The starting design is an antibody Fv directed at the iron-sulfur cluster assembly protein CyaY of Pseudomonas panipatensis.

Target: MSTMSEARFHDLVDDLQRTVEDTFDDSDLDLDLENSGGVLTVRFANGSQLILSRQPALRQLWVAARSGGFHFDYDESGSLWVNDTTGEPLGALLSRATLEQAGEDVEFAGL

Starting design: VH: EVQLQQSGAELVKPGASVKLSCTASGFSLTNLVIHWVKQRPEQGLEWIGRIAPVRGITKYDPKFQGKATITADTSSNSAYLQLSSLTSEDTAVYYCSRTPVDSNKLYWGQGTLVTVSA VL: DIQMTQSPSSLSASLGGKVTITCKASQDIFDLLAWYQHKPGKGPRLLIHYADDLEPGIPSRFSGSGSGRDYSFSISNLEPEDIATYYCLQSAQLPTFGGGTKLEIK

Predicted complex (target, then binder):
């Protein structure tokens, strides 16, 4: 449960989505990016997807990857999005998903 | 090679509680999420909940809040399902299953039969 | 909550034949759909993950397809060991199973 305002939630998600877009734009990967309606969709060359969507009522970022669905809370003390079950940082999931789905070890700074 | 070993069958009376165990052998629970699933006789599978053993963080299906309590003990490499205030509706096979922390793929134990009988 | 509607609840088919089972989700689950085989006295066995990704060691006569809300699972060249109950499972939110399909070989 978060005391975060909805406006701040959307700002934080916008920021992380921009970081992800910029990271992929700077990569050598052959992929498509689409950000529509607050949902960032990454489609890799093999047709698999990485989808970053938001659940405002819960103040959560939701990620769909080939390995599964994962839900993240924003940890104010660490300034990181963390998995609501395991505590893993968002960036670790994104790197692992990118390695699995695209074969490249990509680091998502600040995530 | 990860194996989940579940405790033996239970015969219990209505109103009692029971605690089922699920022990990993050949692998540490610290890198897993443990799920519990219920199957009543001649019925389908129902997800009960899960635990991340290291942090102790749990999630439950709303239908099982108040009925089920999931815990874990990393020192014994075990997860537990406690069922309270047992009724005939709790007669079922209970499965534990595990996922890696970075996946939602379930790999299952053999199940434990709980029979609630007056 | 995401509801999974699995059809049919039972079916009967001949050896060497093909069967198809469907699952419909109440909302988009982004291919986060797995298929499990369940035989009496054993824990369920993972067959397919991410809608169409076959687990290592599972015969290629098992297949999955679909997207969005609508998913299908097929077994071709049916063999006696395929007698089981089959379940879909979504993991986009808290996991929910389909109602199951009991397969018999006639």
């Amino acid at each position: 449960m978060s005391t975060m305002s909805e406006a701040r939630f959307h700002d934080l998600v916008d920021d992380l989505q921009r970081t992800v877009e910029d990271t992929f734009d700077d990569s050598d990967l052959d992929l498509d990016l689409e950000n529509s309606g607050g949902v960032l969709t990454v489609r890799f060359a093999n047709g698999s997807q990485l989808i970053l969507s938001r659940q405002p009522a819960l103040r959560q970022l939701w990620v769909a990857a080939r390995s599964g669905g994962f839900h993240f809370d924003y940890d104010e003390s660490g300034s990181l999005w963390v998995n609501d079950t395991t505590g893993e940082p968002l960036g670790a999931l994104l790197s692992r998903a990118t390695l699995e789905q695209a074969g490249e070890d990509v680091e998502f700074a600040g995530l | 090679e990860v194996q989940l070993q579940q405790s033996g069958a239970e015969l219990v009376k209505p109103g009692a509680s029971v605690k089922l165990s699920c022990t990993a052998s050949g692998f540490s629970l610290t890198n897993l999420v443990i799920h519990w699933v219920k199957q009543r006789p001649e019925q389908g599978l129902e997800w009960i909940g899960r635990i991340a053993p290291v942090r102790g963080i749990t999630k439950y299906d709303p239908k099982f809040q108040g009925k089920a309590t999931i815990t874990a003990d990393t020192s014994s490499n075990s997860a537990y399902l406690q069922l309270s205030s047992l009724t005939s509706e709790d007669t079922a096979v209970y499965y534990c299953s595990r996922t890696p922390v970075d996946s939602n793929k379930l790999y299952w134990g053999q199940g434990t039969l709980v029979t609630v009988s007056a | 909550d995401i509801q999974m509607t699995q059809s049919p609840s039972s079916l009967s088919a001949s050896l060497g034949g093909k069967v198809t089972i469907t699952c419909k989700a109440s909302q988009d689950i982004f291919d986060l759909l797995a298929w499990y085989q369940h035989k009496p006295g054993k824990g369920p066995r993972l067959l397919i993950h991410y809608a169409d990704d076959l687990e290592p060691g599972i015969p290629s006569r098992f297949s999955g397809s679909g997207s969005g809300r609508d998913y299908s699972f097929s077994i071709s060249n049916l063999e006696p060991e395929d007698i089981a109950t089959y379940y879909c499972l979504q993991s986009a939110q808290l996991p929910t199973f389909g109602g199951g399909t009991k397969l018999e070989i006639k």

All structures and binding effects described here are predictions, not measurements. Binder residues carry H: or L: for the heavy or light chain and are numbered sequentially along each, while target residues have no prefix.

CDR-H2 sits on the target loop from Asp84 to Gly87. CDR-H3 hydrogen-bonds to Ser67 and Gly69 and reaches the helix bearing Arg96. The light chain covers strand residues Ile51, Trp62 and Ala64, and meets Arg66 with L:Tyr50 and L:Asp53.

## Mutant 1

With glutamate in place of H:Asp102 and tyrosine in place of L:Leu32, the design is predicted to bind far worse. The aspartate pairs with Arg96, and the leucine, in CDR-L1, rests against Ala64 and Gly68. A tyrosine ring may be too bulky there, but the mutant yields no reliable structure to check.

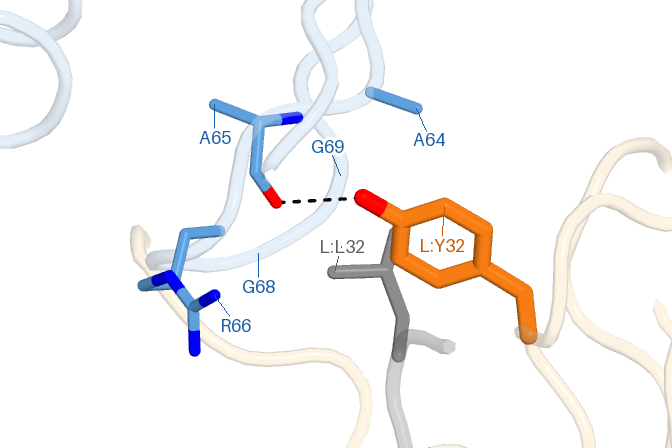
Tyrosine (orange) in place of L:Leu32 (gray), with target residues including Ala64 and Gly68 in blue. Dashes in these pictures mark polar contacts in a single prediction; the text follows the consensus of the predictions, so the two can differ.

## Mutant 2

Serine in place of H:Asp102 and asparagine in place of L:Ser91 leave predicted binding about unchanged, and the parent sequence stays. Serine keeps the backbone hydrogen bond to Ser67 and still touches Arg96, but loses the salt bridge, which therefore seems dispensable. In CDR-L3, the asparagine only grazes Gly69, as its predecessor does.

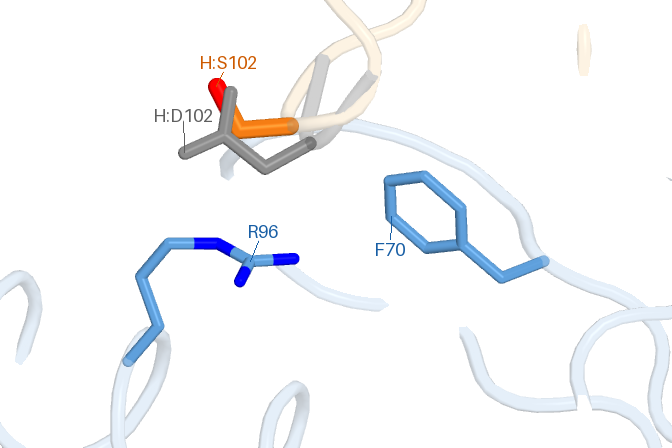
Serine in place of H:Asp102, near Phe70 and Arg96.

## Mutant 3

Tryptophan in place of L:Tyr50, with alanine in place of L:Ser91, is predicted to destabilize the complex severely. The CDR-L2 tyrosine lies against Arg66 and hydrogen-bonds to the Gln49 backbone. Since the serine makes little contact, the larger, hydroxyl-free tryptophan is the likelier cause, although the mutant cannot be placed with confidence.

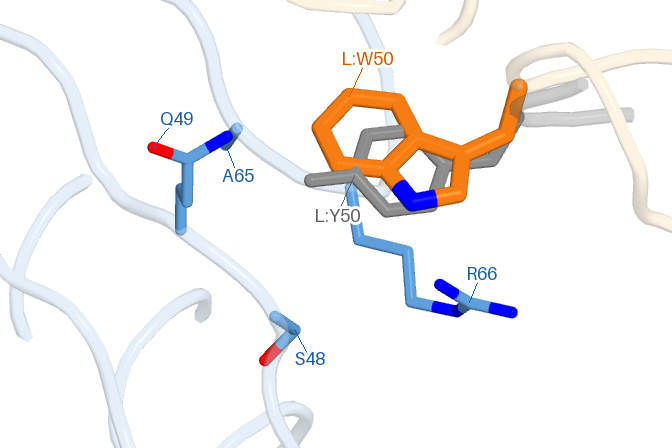
Tryptophan in place of L:Tyr50, near Gln49 and Arg66.

## Mutant 4

Glutamine in place of H:Asn104, with glutamate in place of L:Asp53, scores below the parent sequence. Each side chain grows by a methylene. Glutamine retains the hydrogen bonds to Ser67 and Gly69 and also reaches Phe70, while glutamate preserves the salt bridge to Arg66. These contacts do not explain the decline.

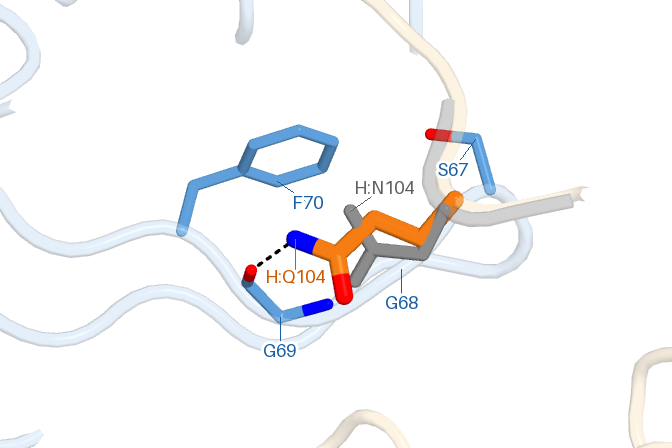
Glutamine in place of H:Asn104, beside Ser67 through Phe70.

## Mutant 5

Leucine in place of L:Phe30 and tyrosine in place of L:Asp53 are predicted to destabilize the complex. The CDR-L1 phenylalanine spans Ile51 and Ala64, whereas leucine reaches only Ala64. Tyrosine lies against Arg66 and hydrogen-bonds to it, but cannot pair with its charge. Either loss could be responsible.

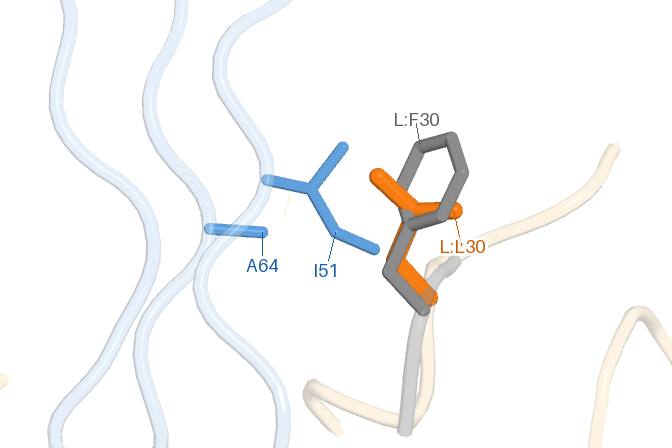
Leucine in place of L:Phe30, near Ile51 and Ala64.

## Mutant 6

With lysine in place of H:Asp102 and tyrosine in place of H:Asn104, the Fv is predicted to bind worse. Lysine sets a positive charge beside Arg96, which may repel it. Tyrosine keeps the main-chain bond to Ser67 but gives up the asparagine's contacts with Gly68 and Gly69.

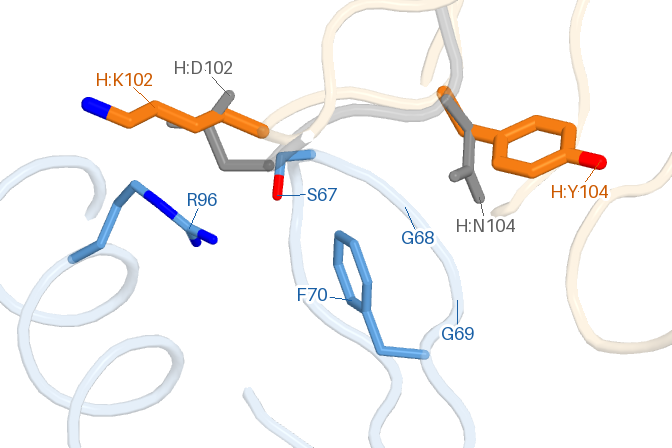
Lysine in place of H:Asp102 and tyrosine in place of H:Asn104, with Ser67 through Phe70 and Arg96.

## Mutant 7

Glycine in place of H:Asp102, paired with threonine in place of L:Phe30, scores below the parent sequence. Glycine has no side chain to offer Arg96, and threonine hardly reaches Ile51 and Ala64. Some heavy-chain contacts with Thr85 and Thr86 also vanish, so sparser packing is a plausible cause.

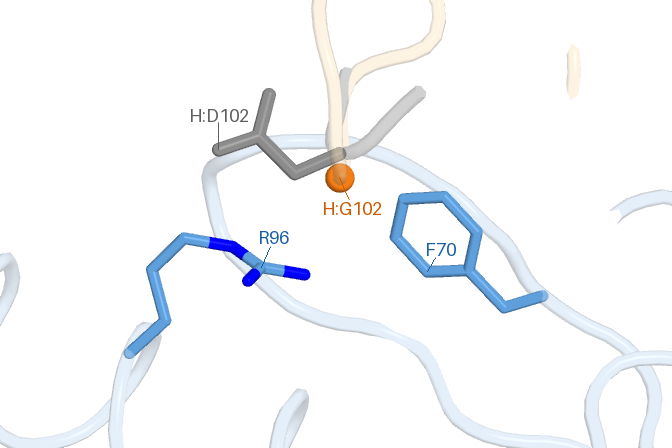
Glycine in place of H:Asp102, near Phe70 and Arg96.

## Mutant 8

Tyrosines in place of both H:Asp102 and L:Ser91 are predicted to stabilize the complex, and this mutant becomes the parent sequence. H:Tyr102 lies against Arg96 without the salt bridge. L:Tyr91 covers Gly68 and forms a main-chain hydrogen bond with Gly69, which the serine only brushes. Nearby, L:Ala92 moves its backbone bond from His71 to Trp62. Glycines leave backbone exposed that may suit a flat ring, but neither tyrosine is tested alone.

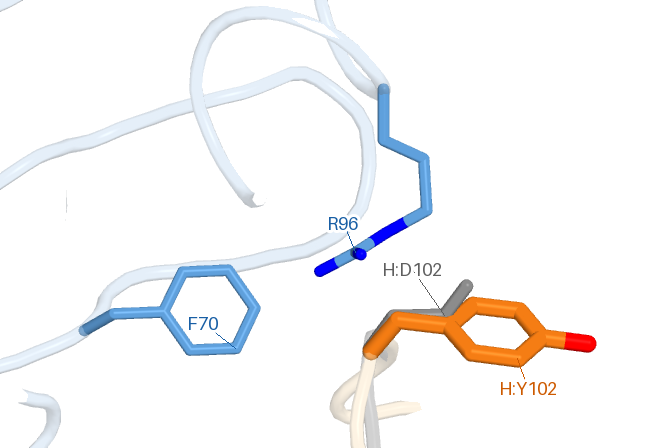
Tyrosine in place of H:Asp102, near Phe70 and Arg96.

## Mutant 9

Histidine in place of H:Ala52 and valine in place of L:Ala92 give a design that is predicted to bind worse. Histidine extends the contact with Thr85 to Thr86. Valine's backbone bonds to His71 instead of Trp62, and L:Phe30 also leaves Trp62. The added bulk may nudge the loops from a preferred seating.

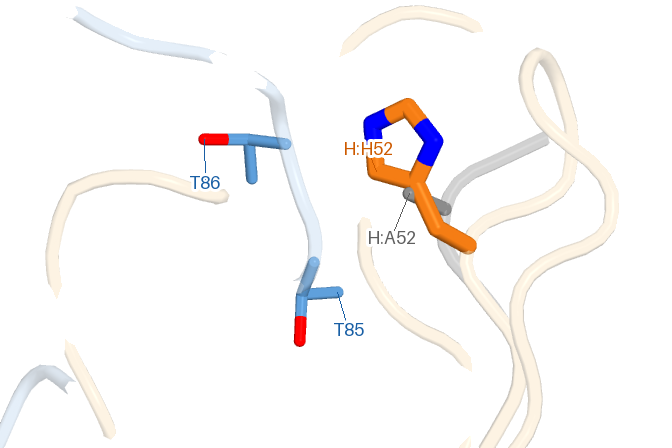
Histidine in place of H:Ala52, beside Thr85 and Thr86.

## Mutant 10

Leucine in place of H:Lys105, with aspartate in place of L:Gln93, scores above the parent sequence, and both substitutions are kept. Neither residue at H:105 touches the target steadily. The glutamine bonds to Gln55 and His71 and rests on Trp62, whereas aspartate merely skims His71. The benefit may be indirect, since CDR-H3 changes partners: H:Val101 trades Thr86 for Arg96, and H:Tyr102 gains a hydrogen bond to Glu100.

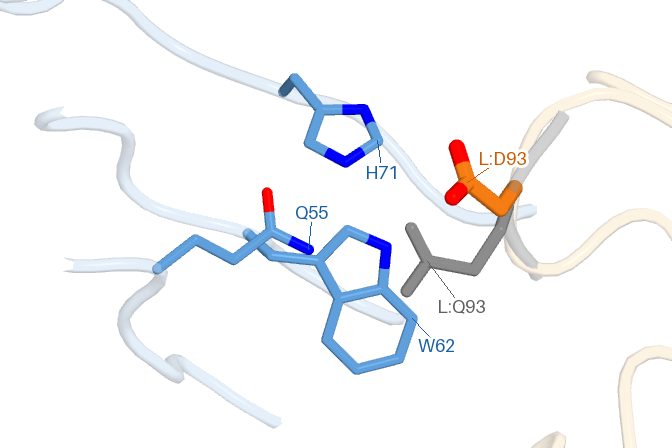
Aspartate in place of L:Gln93, with Gln55, Trp62 and His71.

## Mutant 11

Aspartate in place of L:Tyr50 and asparagine in place of L:Asp93 are predicted to destabilize the complex greatly. No dependable binding mode emerges. L:Asp93 is peripheral, while the tyrosine touches Ser48, Gln49 and Arg66. Aspartate complements the arginine's charge but is probably too short to do the ring's work.

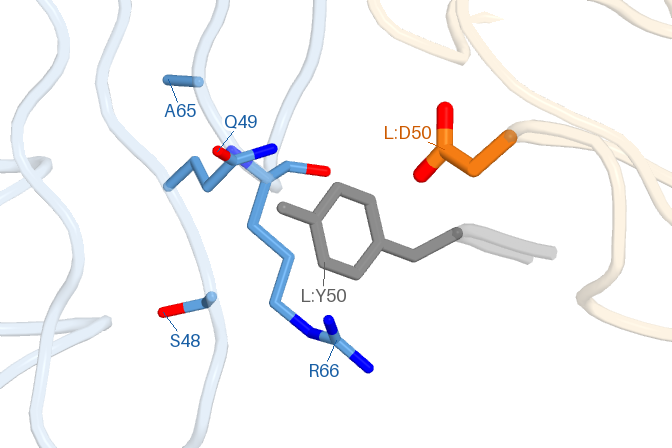
Aspartate in place of L:Tyr50, near Ser48, Gln49 and Arg66.

## Mutant 12

With tyrosine in place of H:Ser103 and arginine in place of L:Tyr50, the mutant scores far below the parent sequence. Its position on the target is uncertain. In the parent, the serine bonds to the backbone of Ser67 and Gly69 and touches Phe70, where a ring may not fit. Arginine would bring like charge toward Arg66.

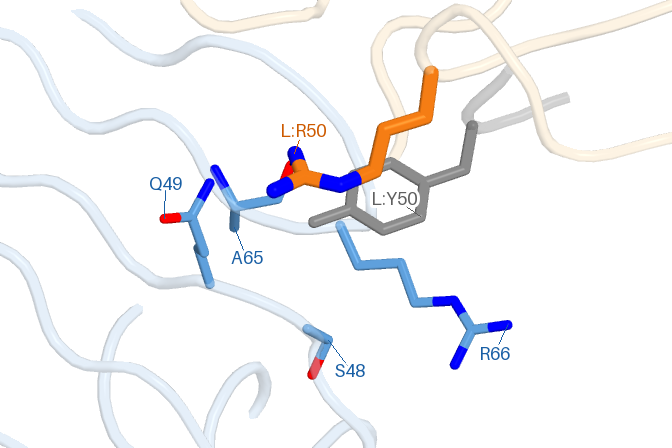
Arginine in place of L:Tyr50, near Ser48, Gln49 and Arg66.

## Mutant 13

An Fv with phenylalanine in place of H:Ile57 and lysine in place of H:Tyr102 is predicted to bind worse. Phenylalanine rests on Thr85 just as isoleucine does. Lysine still touches Ser67 but lacks the tyrosine's hydrogen bonds to Arg66 and Glu100, which may account for the decline.

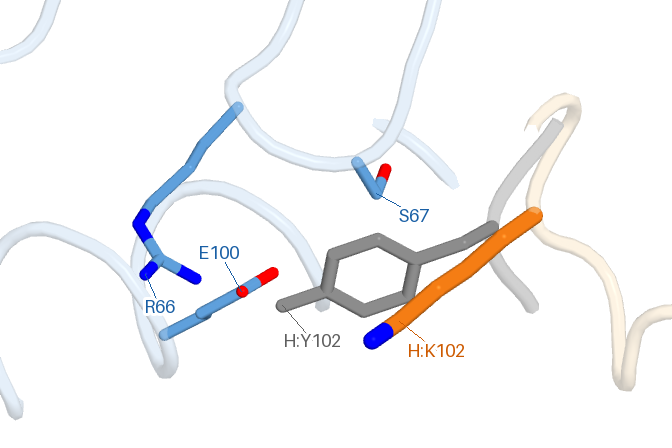
Lysine in place of H:Tyr102, with Arg66, Ser67 and Glu100.

## Mutant 14

Histidine in place of H:Arg55 and glutamine in place of H:Tyr102 are predicted to destabilize the complex. The long arginine bonds to the backbone of Asn83 and Thr85 and covers Thr86 and Gly87, but histidine reaches only Thr86. Glutamine loses Arg66, Ser67 and Glu100 and only grazes Phe70. Both losses may contribute.

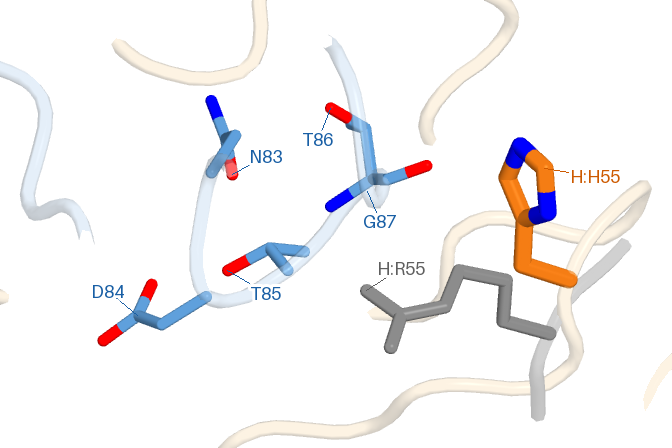
Histidine in place of H:Arg55, beside Asn83 through Gly87.

## Mutant 15

With valine in place of H:Ile57 and glycine in place of H:Val101, the design is predicted to bind better, and both substitutions are kept. H:Val57 preserves the contact with Thr85. H:Gly101 exchanges packing against Arg96 for a backbone hydrogen bond to it, and H:Arg55 gains a bond to the Asp84 backbone. Glycine may let CDR-H3 approach the helix more closely, though its share of the gain is unknown.

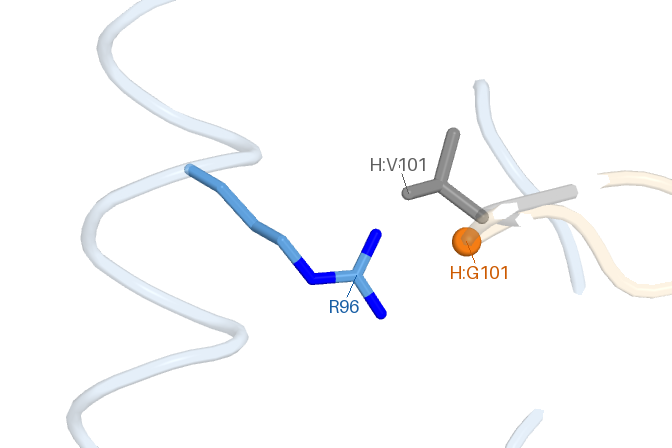
Glycine in place of H:Val101, beside Arg96.

## The resulting design

Mutant 15 is the best design overall and scores far above the start, with a confidently modelled interface. It carries H:Val57, H:Gly101, H:Tyr102, H:Leu105, L:Tyr91 and L:Asp93.

Final design: VH: EVQLQQSGAELVKPGASVKLSCTASGFSLTNLVIHWVKQRPEQGLEWIGRIAPVRGVTKYDPKFQGKATITADTSSNSAYLQLSSLTSEDTAVYYCSRTPGYSNLLYWGQGTLVTVSA VL: DIQMTQSPSSLSASLGGKVTITCKASQDIFDLLAWYQHKPGKGPRLLIHYADDLEPGIPSRFSGSGSGRDYSFSISNLEPEDIATYYCLQYADLPTFGGGTKLEIK

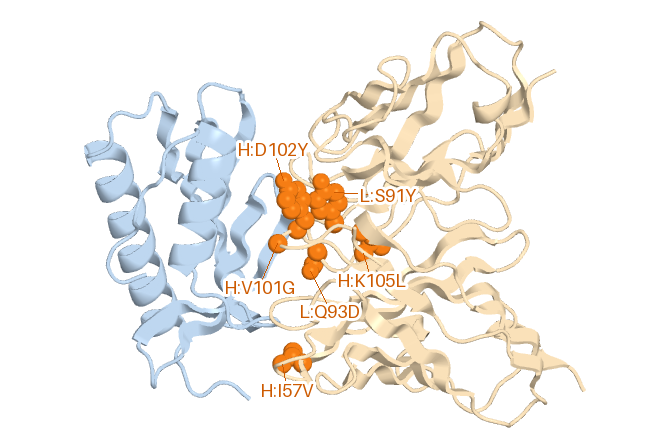
The final complex, with the target pale blue, the binder pale orange and side chains that differ from the start as orange spheres.

On the light chain, the predictions favor aromatic rings over the target's strands: L:Phe30 on Ile51 and Trp62, L:Tyr91 on Gly68, and L:Tyr50 between Gln49 and the loop residue Arg66. An acidic L:Asp53 pairs with that arginine, and the aliphatic L:Leu32 covers Ala64.

On the heavy chain, they favor a long hydrogen-bond donor, H:Arg55, along the Asp84 loop, with H:Lys59 opposite the aspartate and compact H:Ala52 and H:Val57 against Thr85. In CDR-H3, small residues at H:101 and H:103 flank a tyrosine that bonds to Arg66 and Glu100.

The predictions weigh most heavily against mutants that replace L:Tyr50 or enlarge L:Leu32, and also against those that shrink L:Phe30 or put lysine at H:102. Because every mutant carries a pair of substitutions, each of these single-position preferences remains an inference.